# A nanobody against a bacterial single-stranded DNA-binding protein

The starting design is a 126-residue nanobody that sits across the β-strands and neighbouring loops of a single-stranded DNA-binding protein from a Saprospiraceae bacterium.

Target sequence: MVSFKNKVQLIGYIGQEVQLRKLNNGTSVATISLATNNSYKKANGEVVKTTDWHTLIAWGRTAELFHELTGKGKQVAICGQLRYNTYNDKNGKPQRTTQIFVQEFLVLSPADKHSSK

Starting nanobody: QVQLVESGGGLVQAGGSLRLSCAASGNISNPQDVGWYRQTPGSQRELVATIGAKDLDTAGNTNYVDSVKGRFTISGDNAKNTVYLQMSSLKPEDTAVYYCNLITYDDDEDDYYDYWGQGTQVTVSS

Modelled complex:
Amino acid sequence: MVSFKNKVQLIGYIGQEVQLRKLNNGTSVATISLATNNSYKKANGEVVKTTDWHTLIAWGRTAELFHELTGKGKQVAICGQLRYNTYNDKNGKPQRTTQIFVQEFLVLSPADKHSSK
Amino acid sequence: QVQLVESGGGLVQAGGSLRLSCAASGNISNPQDVGWYRQTPGSQRELVATIGAKDLDTAGNTNYVDSVKGRFTISGDNAKNTVYLQMSSLKPEDTAVYYCNLITYDDDEDDYYDYWGQGTQVTVSS
């Protein structure tokens, strides 16, 4: 399902092994760390490079495919939705985390021909 | 909105015991799975124990990571919206931040929701 109200597209690199877990009802959940790299030039000519890290969550068949088809260092394009989780820290202050729930993905890295032999 | 609050962590000597609690508040509809996970700095969060949300009172349908089998027990009390982790025979490698996790399913949106607490530190000294 695609909605203009909440739509995210990212292209980046998988930063850690994709964690796959199975719930007691048999549904799979995948947690993915995605890096997006950025650079800009300051007025003095200095190039600044930054990396943003995103937490991706996938459910069901998408989770299984993400785990099977991707891994650390693979480049992917994803489409999904922003979701926020709110909790209070040990000092009672509200904190918020951001997750991206993956609806679709595409592997952009070439297949590893050495493993197919 | 659901909130999870862990408690019961602390410093304990090797061979000791702790009981972690996770109290849930807010409108909890259609819970699916509840569990404990742990994380050390520089590592990914790992499963410790999970239990089906419908099995909290019976301690059925549980899953444990091999390293804690026989030492840790997950349980719950539906009347109190609370899940517990009884930790016994603690080892220094059990040192981590322990997180409570709740997974719900929204029938109207046909979506899962994943909730986490803030974590509680468990430190096991040798």
């Amino acid at each position: 399902m695609v909605s203009f109200k909440n739509k995210v597209q990212l292209i980046g690199y998988i930063g850690q092994e994709v964690q796959l877990r199975k719930l007691n009802n048999g549904t799979s959940v995948a947690t993915i760390s995605l890096a997006t790299n950025n650079s800009y030039k300051k007025a003095n000519g200095e190039v600044v490079k930054t990396t943003d890290w995103h937490t991706l969550i996938a459910w069901g068949r998408t989770a299984e495919l993400f785990h099977e088809l991707t891994g650390k260092g693979k480049q992917v394009a994803i489409c999904g939705q922003l979701r926020y989780n709110t909790y209070n820290d040990k000092n009672g202050k509200p904190q918020r985390t951001t997750q991206i729930f993956v609806q679709e993905f595409l592997v952009l890295s070439p297949a590893d021909k050495h493993s197919s032999k | 909105q659901v909130q999870l609050v862990e408690s019961g962590g602390g410093l304990v000597q090797a061979g000791g015991s702790l009981r972690l609690s996770c109290a849930a508040s807010g409108n909890i509809s259609n819970p699916q799975d509840v569990g404990w996970y742990r994380q050390t700095p520089g590592s990914q969060r790992e499963l410790v124990a999970t239990i089906g949300a419908k099995d909290l009172d019976t301690a059925g349908n549980t899953n444990y990571v091999d390293s804690v089998k026989g030492r840790f027990t997950i349980s719950g009390d539906n009347a109190k919206n609370t899940v517990y982790l009884q930790m016994s025979s603690l080892k220094p490698e059990d040192t981590a931040v322990y997180y409570c996790n709740l997974i719900t399913y929204d029938d109207d949106e046909d979506d899962y929701y994943d909730y986490w607490g803030q974590g509680t530190q468990v430190t096991v000294s040798s």

Numbering is sequential along each chain, with no antibody scheme applied. The nanobody's CDR1 meets the target's Leu23, Asn24 and Asn25, while CDR3 lies over the target's Trp59 and reaches Arg21 and Arg83. Framework residues add contacts around the target's Gln19, Arg21 and Tyr87.

All structures and effects here come from a structural model, so they are plausible predictions that no measurement has verified. Each mutant carries one edit to the nanobody and is compared with the parent, the best design up to that point.

## CDR3 on the target's strands

D114F replaces a CDR3 aspartate that forms a salt bridge with the target's Arg21 and lies against Trp59. Predicted binding is stronger, and this mutant becomes the parent. The new ring rests on the target's Val29, Ile57, Trp59 and Phe101, a hydrophobic patch that probably suits it better than a carboxylate. The target's Arg21 also finds a new salt-bridge partner in the nanobody's Asp33.

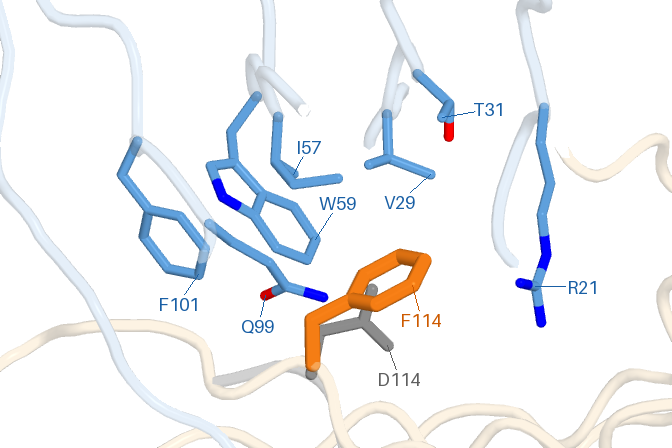
D114F, with the old side chain in gray, the new one in orange and target residues in blue, including Arg21, Val29, Ile57, Trp59 and Phe101. Here and below, any dashes link polar atoms that lie close in one sampled model; some don't hold up in repeat predictions, and the text doesn't count them.

Next door, Y115R changes a tyrosine that only grazes the target's Asn85. The mutant scores above the parent, so Arg115 is kept. The arginine makes similarly scant contact with Asn85, and the nanobody's Leu47 loses a backbone hydrogen bond to the target's Gln19. These contacts do not explain the gain.

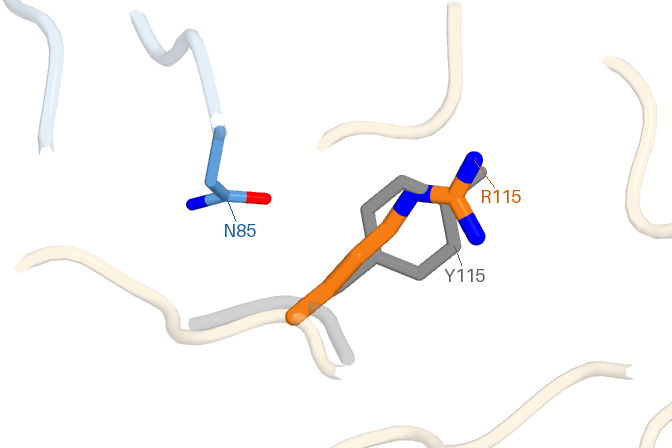
Y115R beside the target's Asn85.

## CDR1 beside the target's Arg21

V34Y enlarges a CDR1 residue that has only marginal contact with the target's Arg21. The predicted effect is positive, and the edit is carried forward. Tyr34 hydrogen-bonds to Arg21 through its backbone, and the nanobody's Leu47 regains its bond to the target's Gln19, although the salt bridge from Asp33 to Arg21 is lost. Since the new bonds use the main chain, the ring may help indirectly by adjusting how the nanobody sits.

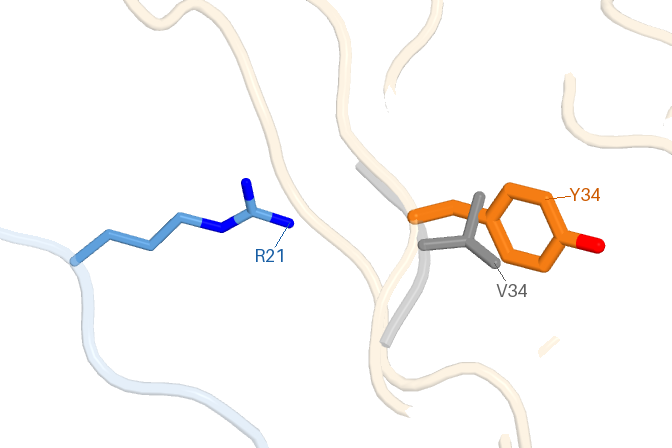
V34Y beside the target's Arg21.

## Where CDR3 and CDR1 meet the target's Asn25

Y112D replaces a CDR3 tyrosine that hydrogen-bonds to the target's Asn25 and Thr27 and packs against Thr27 and Trp59. Predicted binding is much weaker. The aspartate makes none of those contacts and just brushes the target's Phe101. It is probably too short to reach the polar partners and poorly suited to covering a tryptophan.

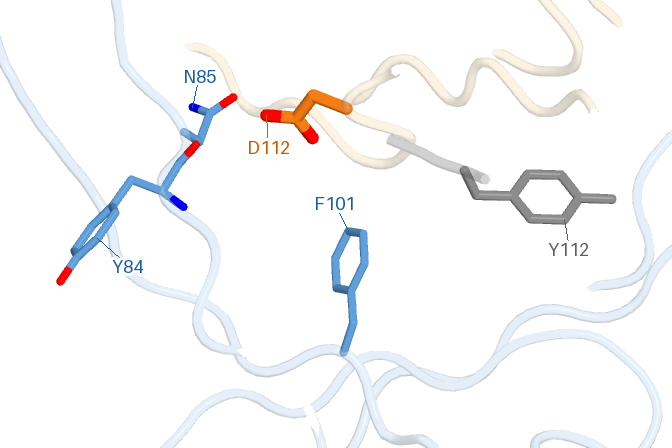
Y112D, with the parent laid onto the mutant's pose, near the target's Tyr84, Asn85 and Phe101.

Y112F removes only the hydroxyl from that tyrosine, the group able to bond with the target's Asn25 and Thr27. This mutant scores below the parent. The ring still lies against Thr27 and Trp59, but both hydrogen bonds are gone. The drop is smaller than with aspartate, which suggests that ring and hydroxyl each contribute.

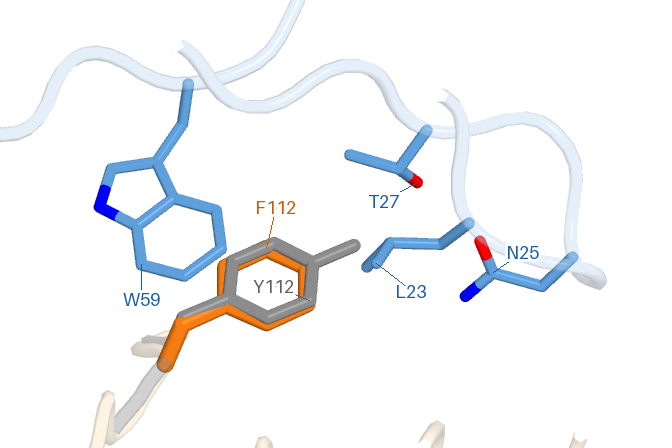
Y112F among the target's Leu23, Asn25, Thr27 and Trp59.

In CDR1, Q32N shortens a glutamine that hydrogen-bonds to the target's Asn25. The predicted effect is negative. Asparagine keeps that bond, so no lost contact accounts for the result. The shorter side chain may reach its partner with poorer geometry.

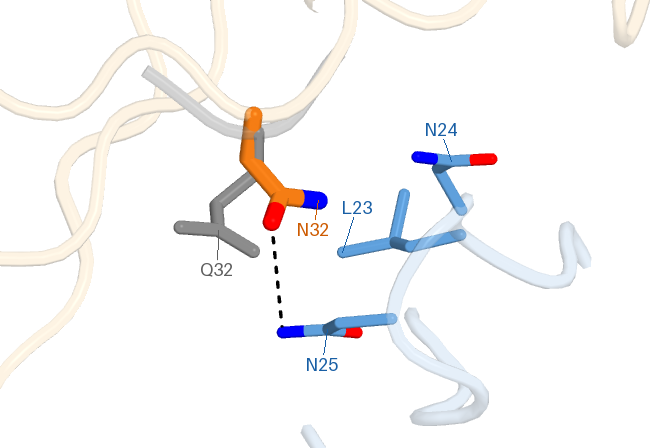
Q32N next to the target's Leu23, Asn24 and Asn25.

Y112G strips away the whole side chain that links CDR3 to the target's Asn25, Thr27 and Trp59. The mutant is expected to be a far weaker binder. Glycine has only faint contact with the target's Trp59, Arg83 and Phe101, and in CDR1, Gln32 rearranges while Tyr34 loses its bond to the target's Arg21. Losing the ring appears to disturb the neighbouring loop too.

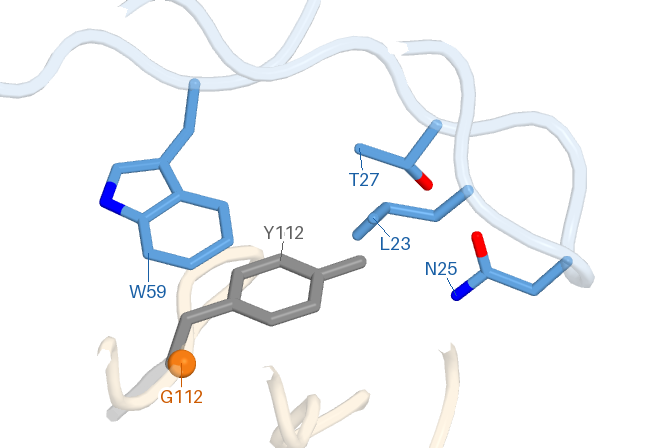
Y112G with the target's Leu23, Asn25, Thr27 and Trp59.

## Contacts around the target's Arg21, Asn24 and Arg83

D33L puts a hydrophobic side chain in place of a CDR1 aspartate that rests on the target's Leu23 and hydrogen-bonds to the backbone of Asn24. It scores far below the parent, and the model cannot place it on the target reliably. Leucine might seem a good neighbour for Leu23, but its side chain cannot hydrogen-bond and carries no charge, either of which could matter.

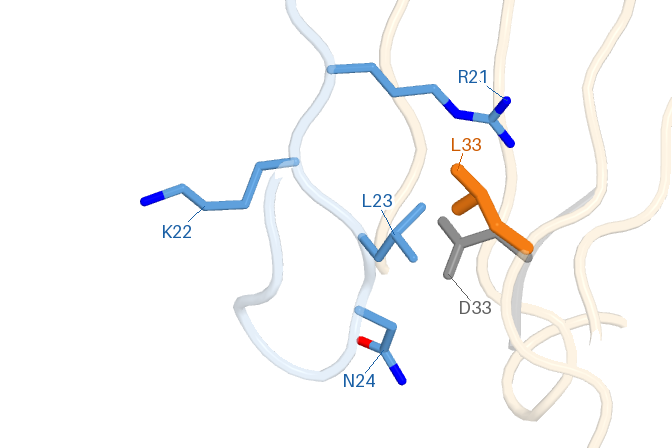
D33L laid onto the parent's pose, beside target residues Arg21 through Asn24.

D111Y replaces the CDR3 aspartate that forms a salt bridge with the target's Arg83. Predicted binding is much weaker. Tyrosine packs against the target's Trp59, Arg83 and Phe101, but the salt bridge disappears, and the nanobody's Ile103 and Phe114 both lose contact with Trp59. The added ring seems to displace useful packing while giving up a charge pair.

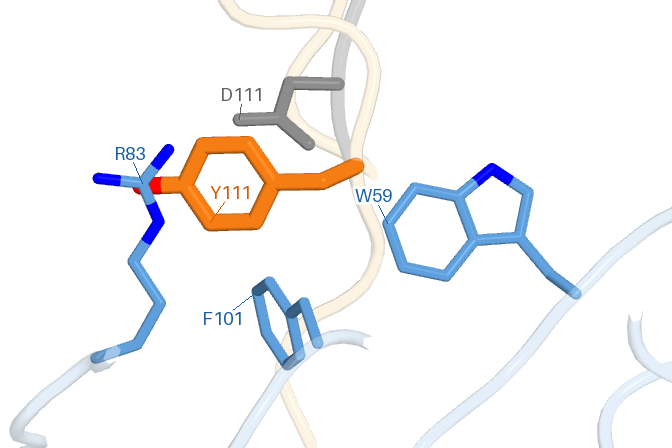
D111Y with the target's Trp59, Arg83 and Phe101.

G35H adds a side chain where the nanobody's glycine lightly touches the target's Arg21. The predicted effect is strongly negative, and no dependable pose emerges. There may be too little room for histidine, as the nanobody's Tyr34, Tyr37 and Asn101 already gather around that arginine.

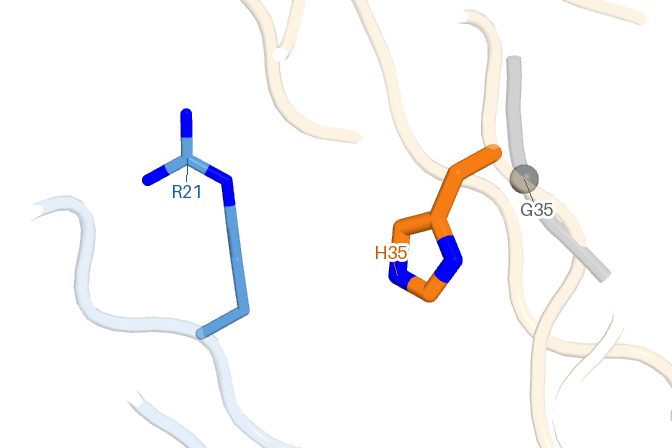
G35H beside the target's Arg21.

D33N swaps carboxylate for amide at the residue contacting the target's Leu23 and Asn24 backbone. This mutant is expected to be a much weaker binder, and its placement is uncertain. Asparagine nearly matches aspartate in shape, so the result points toward the charged group itself. A carboxylate is a strong hydrogen-bond acceptor, and this one lies close enough to pair with the target's Arg21 in some of the models.

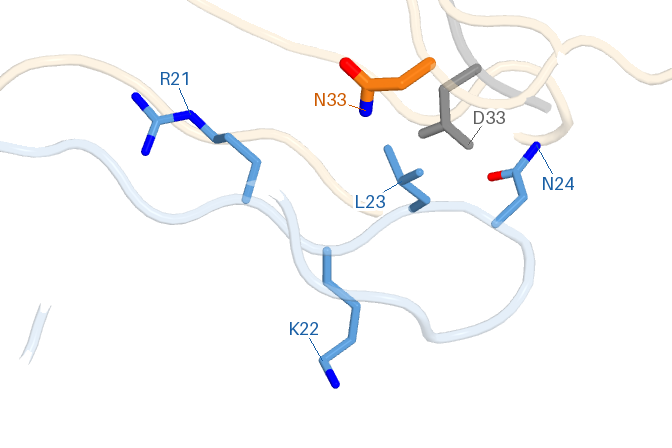
D33N near the target's Arg21, Lys22, Leu23 and Asn24.

## Side chains over the target's Trp59 and Leu23

Y112R puts a long, positive side chain where the nanobody's tyrosine covers the target's Trp59 and bonds to Asn25 and Thr27. It scores far below the parent, with no trustworthy pose to inspect. Arginine can both stack and hydrogen-bond, but its flexibility and charge probably make it a poor substitute on a face that already carries Arg21 and Arg83.

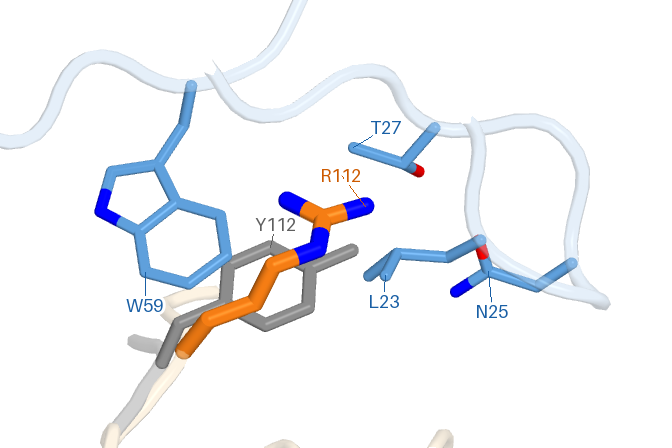
Y112R laid onto the parent's pose, with the target's Leu23, Asn25, Thr27 and Trp59.

Y112L places an aliphatic side chain at the same junction of the target's Asn25, Thr27 and Trp59. Predicted binding is far weaker. Leucine still touches Trp59 but loses Asn25 and Thr27, and the nanobody's Ile103 comes away from Trp59. Set beside the milder loss with phenylalanine, this suggests that the flat ring matters beyond its hydrophobicity.

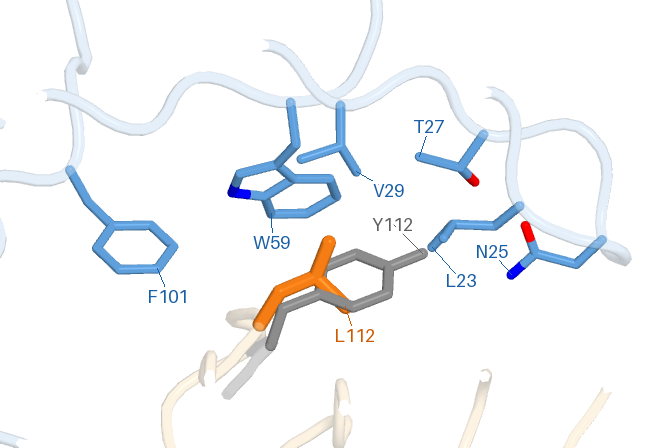
Y112L with target residues including Asn25, Thr27, Val29 and Trp59.

D33G removes the CDR1 side chain that contacts the target's Leu23 and Asn24 backbone. The predicted effect is strongly negative, and the model settles on no convincing complex. Leucine, asparagine and glycine differ in size and polarity but all lack the carboxylate, making its loss the simplest shared explanation.

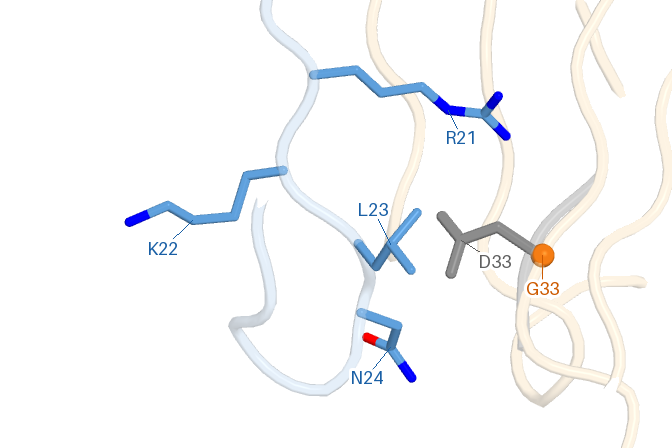
D33G laid onto the parent's pose, beside target residues Arg21 through Asn24.

F114Y adds a hydroxyl to the CDR3 ring that, in the parent, sits on the target's Val29, Ile57 and Trp59 and makes a backbone hydrogen bond to Gln99. The mutant scores far below the parent. Tyrosine keeps all those contacts, touches the target's Phe101 and gains a hydrogen bond to Thr31, so the contacts alone do not explain the drop. Burying a polar group here may cost more than the new bond returns.

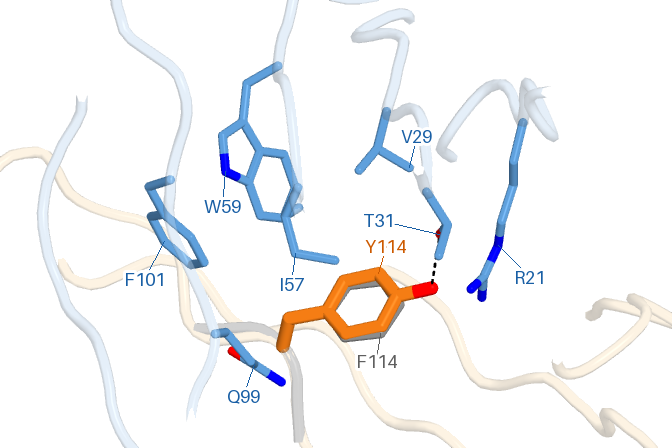
F114Y with target residues including Val29, Thr31, Ile57, Trp59, Gln99 and Phe101.

## The two ends of CDR3

N101Y enlarges the nanobody asparagine that hydrogen-bonds to the target's Arg21. It is expected to be a much weaker binder. The tyrosine makes no consistent contact with the target, and CDR1 shifts: Asp33 pairs with the target's Arg21 but loses its bond to the Asn24 backbone. The ring probably cannot fit where the small amide does.

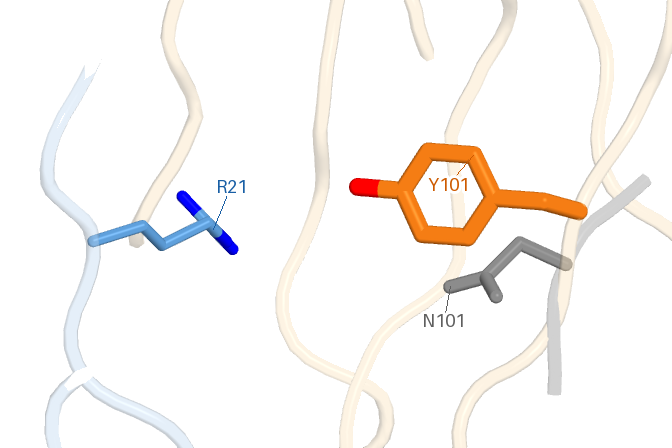
N101Y beside the target's Arg21.

N101W puts a still larger ring in place of the same hydrogen-bond partner of the target's Arg21. Predicted binding is far weaker, and the binding mode is unresolved. Both aromatic replacements are consistent with a tight site that needs a small hydrogen-bond acceptor.

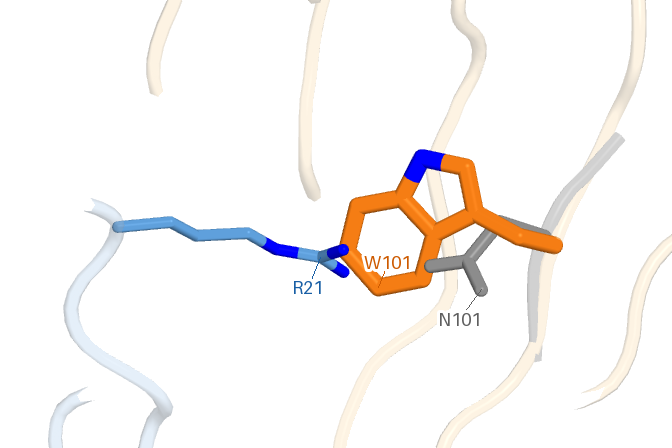
N101W laid onto the parent's pose, beside the target's Arg21.

Y112I gives a β-branched side chain to the position that contacts the target's Asn25, Thr27 and Trp59. The predicted effect is strongly negative. Isoleucine packs against the target's Trp59 and Phe101 and makes a backbone hydrogen bond to Arg83, but it misses Asn25 and Thr27. As with leucine, the nanobody's Ile103 loses Trp59, suggesting that an aliphatic group cannot maintain the packing a ring supports.

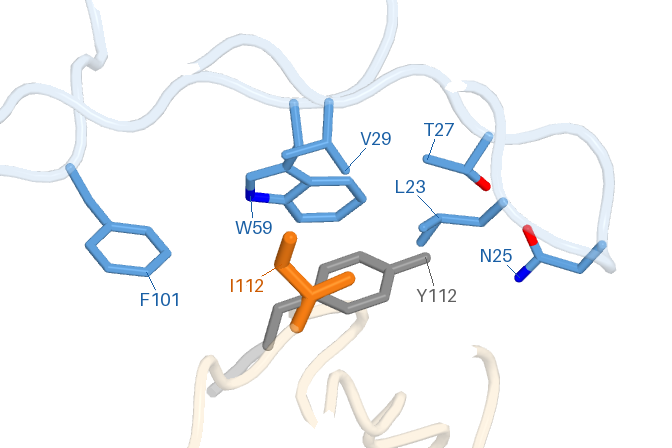
Y112I with target residues including Asn25, Thr27, Trp59 and Phe101.

## The assembled interface

The best design combines D114F, Y115R and V34Y. Its predicted binding is much stronger than that of the starting nanobody, and the modelled interface is of moderate confidence.

Final nanobody: QVQLVESGGGLVQAGGSLRLSCAASGNISNPQDYGWYRQTPGSQRELVATIGAKDLDTAGNTNYVDSVKGRFTISGDNAKNTVYLQMSSLKPEDTAVYYCNLITYDDDEDDYYFRWGQGTQVTVSS

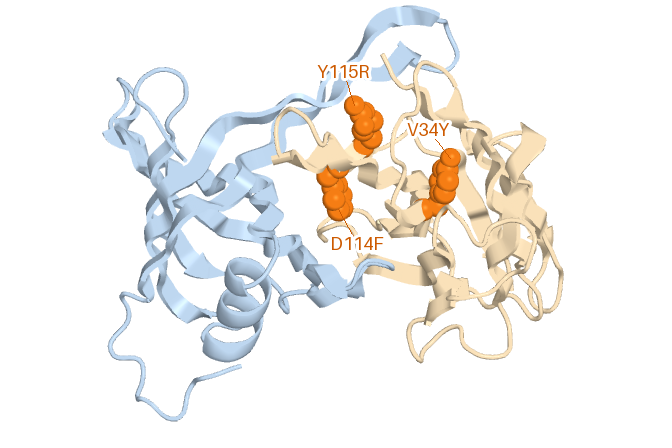
The whole final complex, with the target in pale blue, the nanobody in pale orange and the side chains that differ from the start as orange spheres.

On the target's hydrophobic patch around Val29, Ile57 and Trp59, the predictions favor a nonpolar ring, Phe114, over aspartate or tyrosine. At the patch's polar edge they favor Tyr112, which covers the target's Trp59 while bonding to Asn25 and Thr27. The same hydroxyl thus appears useful at nanobody position 112 and costly at 114.

Around that core, the predictions favor the nanobody's existing polar partners: Asp111 for the target's Arg83, Asp33 for the Asn24 backbone, the small Asn101 for Arg21, and the longer Gln32 over asparagine for Asn25. The nanobody's Tyr34 and Arg115 are also preferred, though the reasons are less clear.

The predictions argue against removing the carboxylates at nanobody positions 33 and 111, adding bulk at 35 or 101, and putting anything nonaromatic at 112. Extra contacts alone are a poor guide, since tyrosines at 111 and 114 each touch more of the target yet score far below the parent.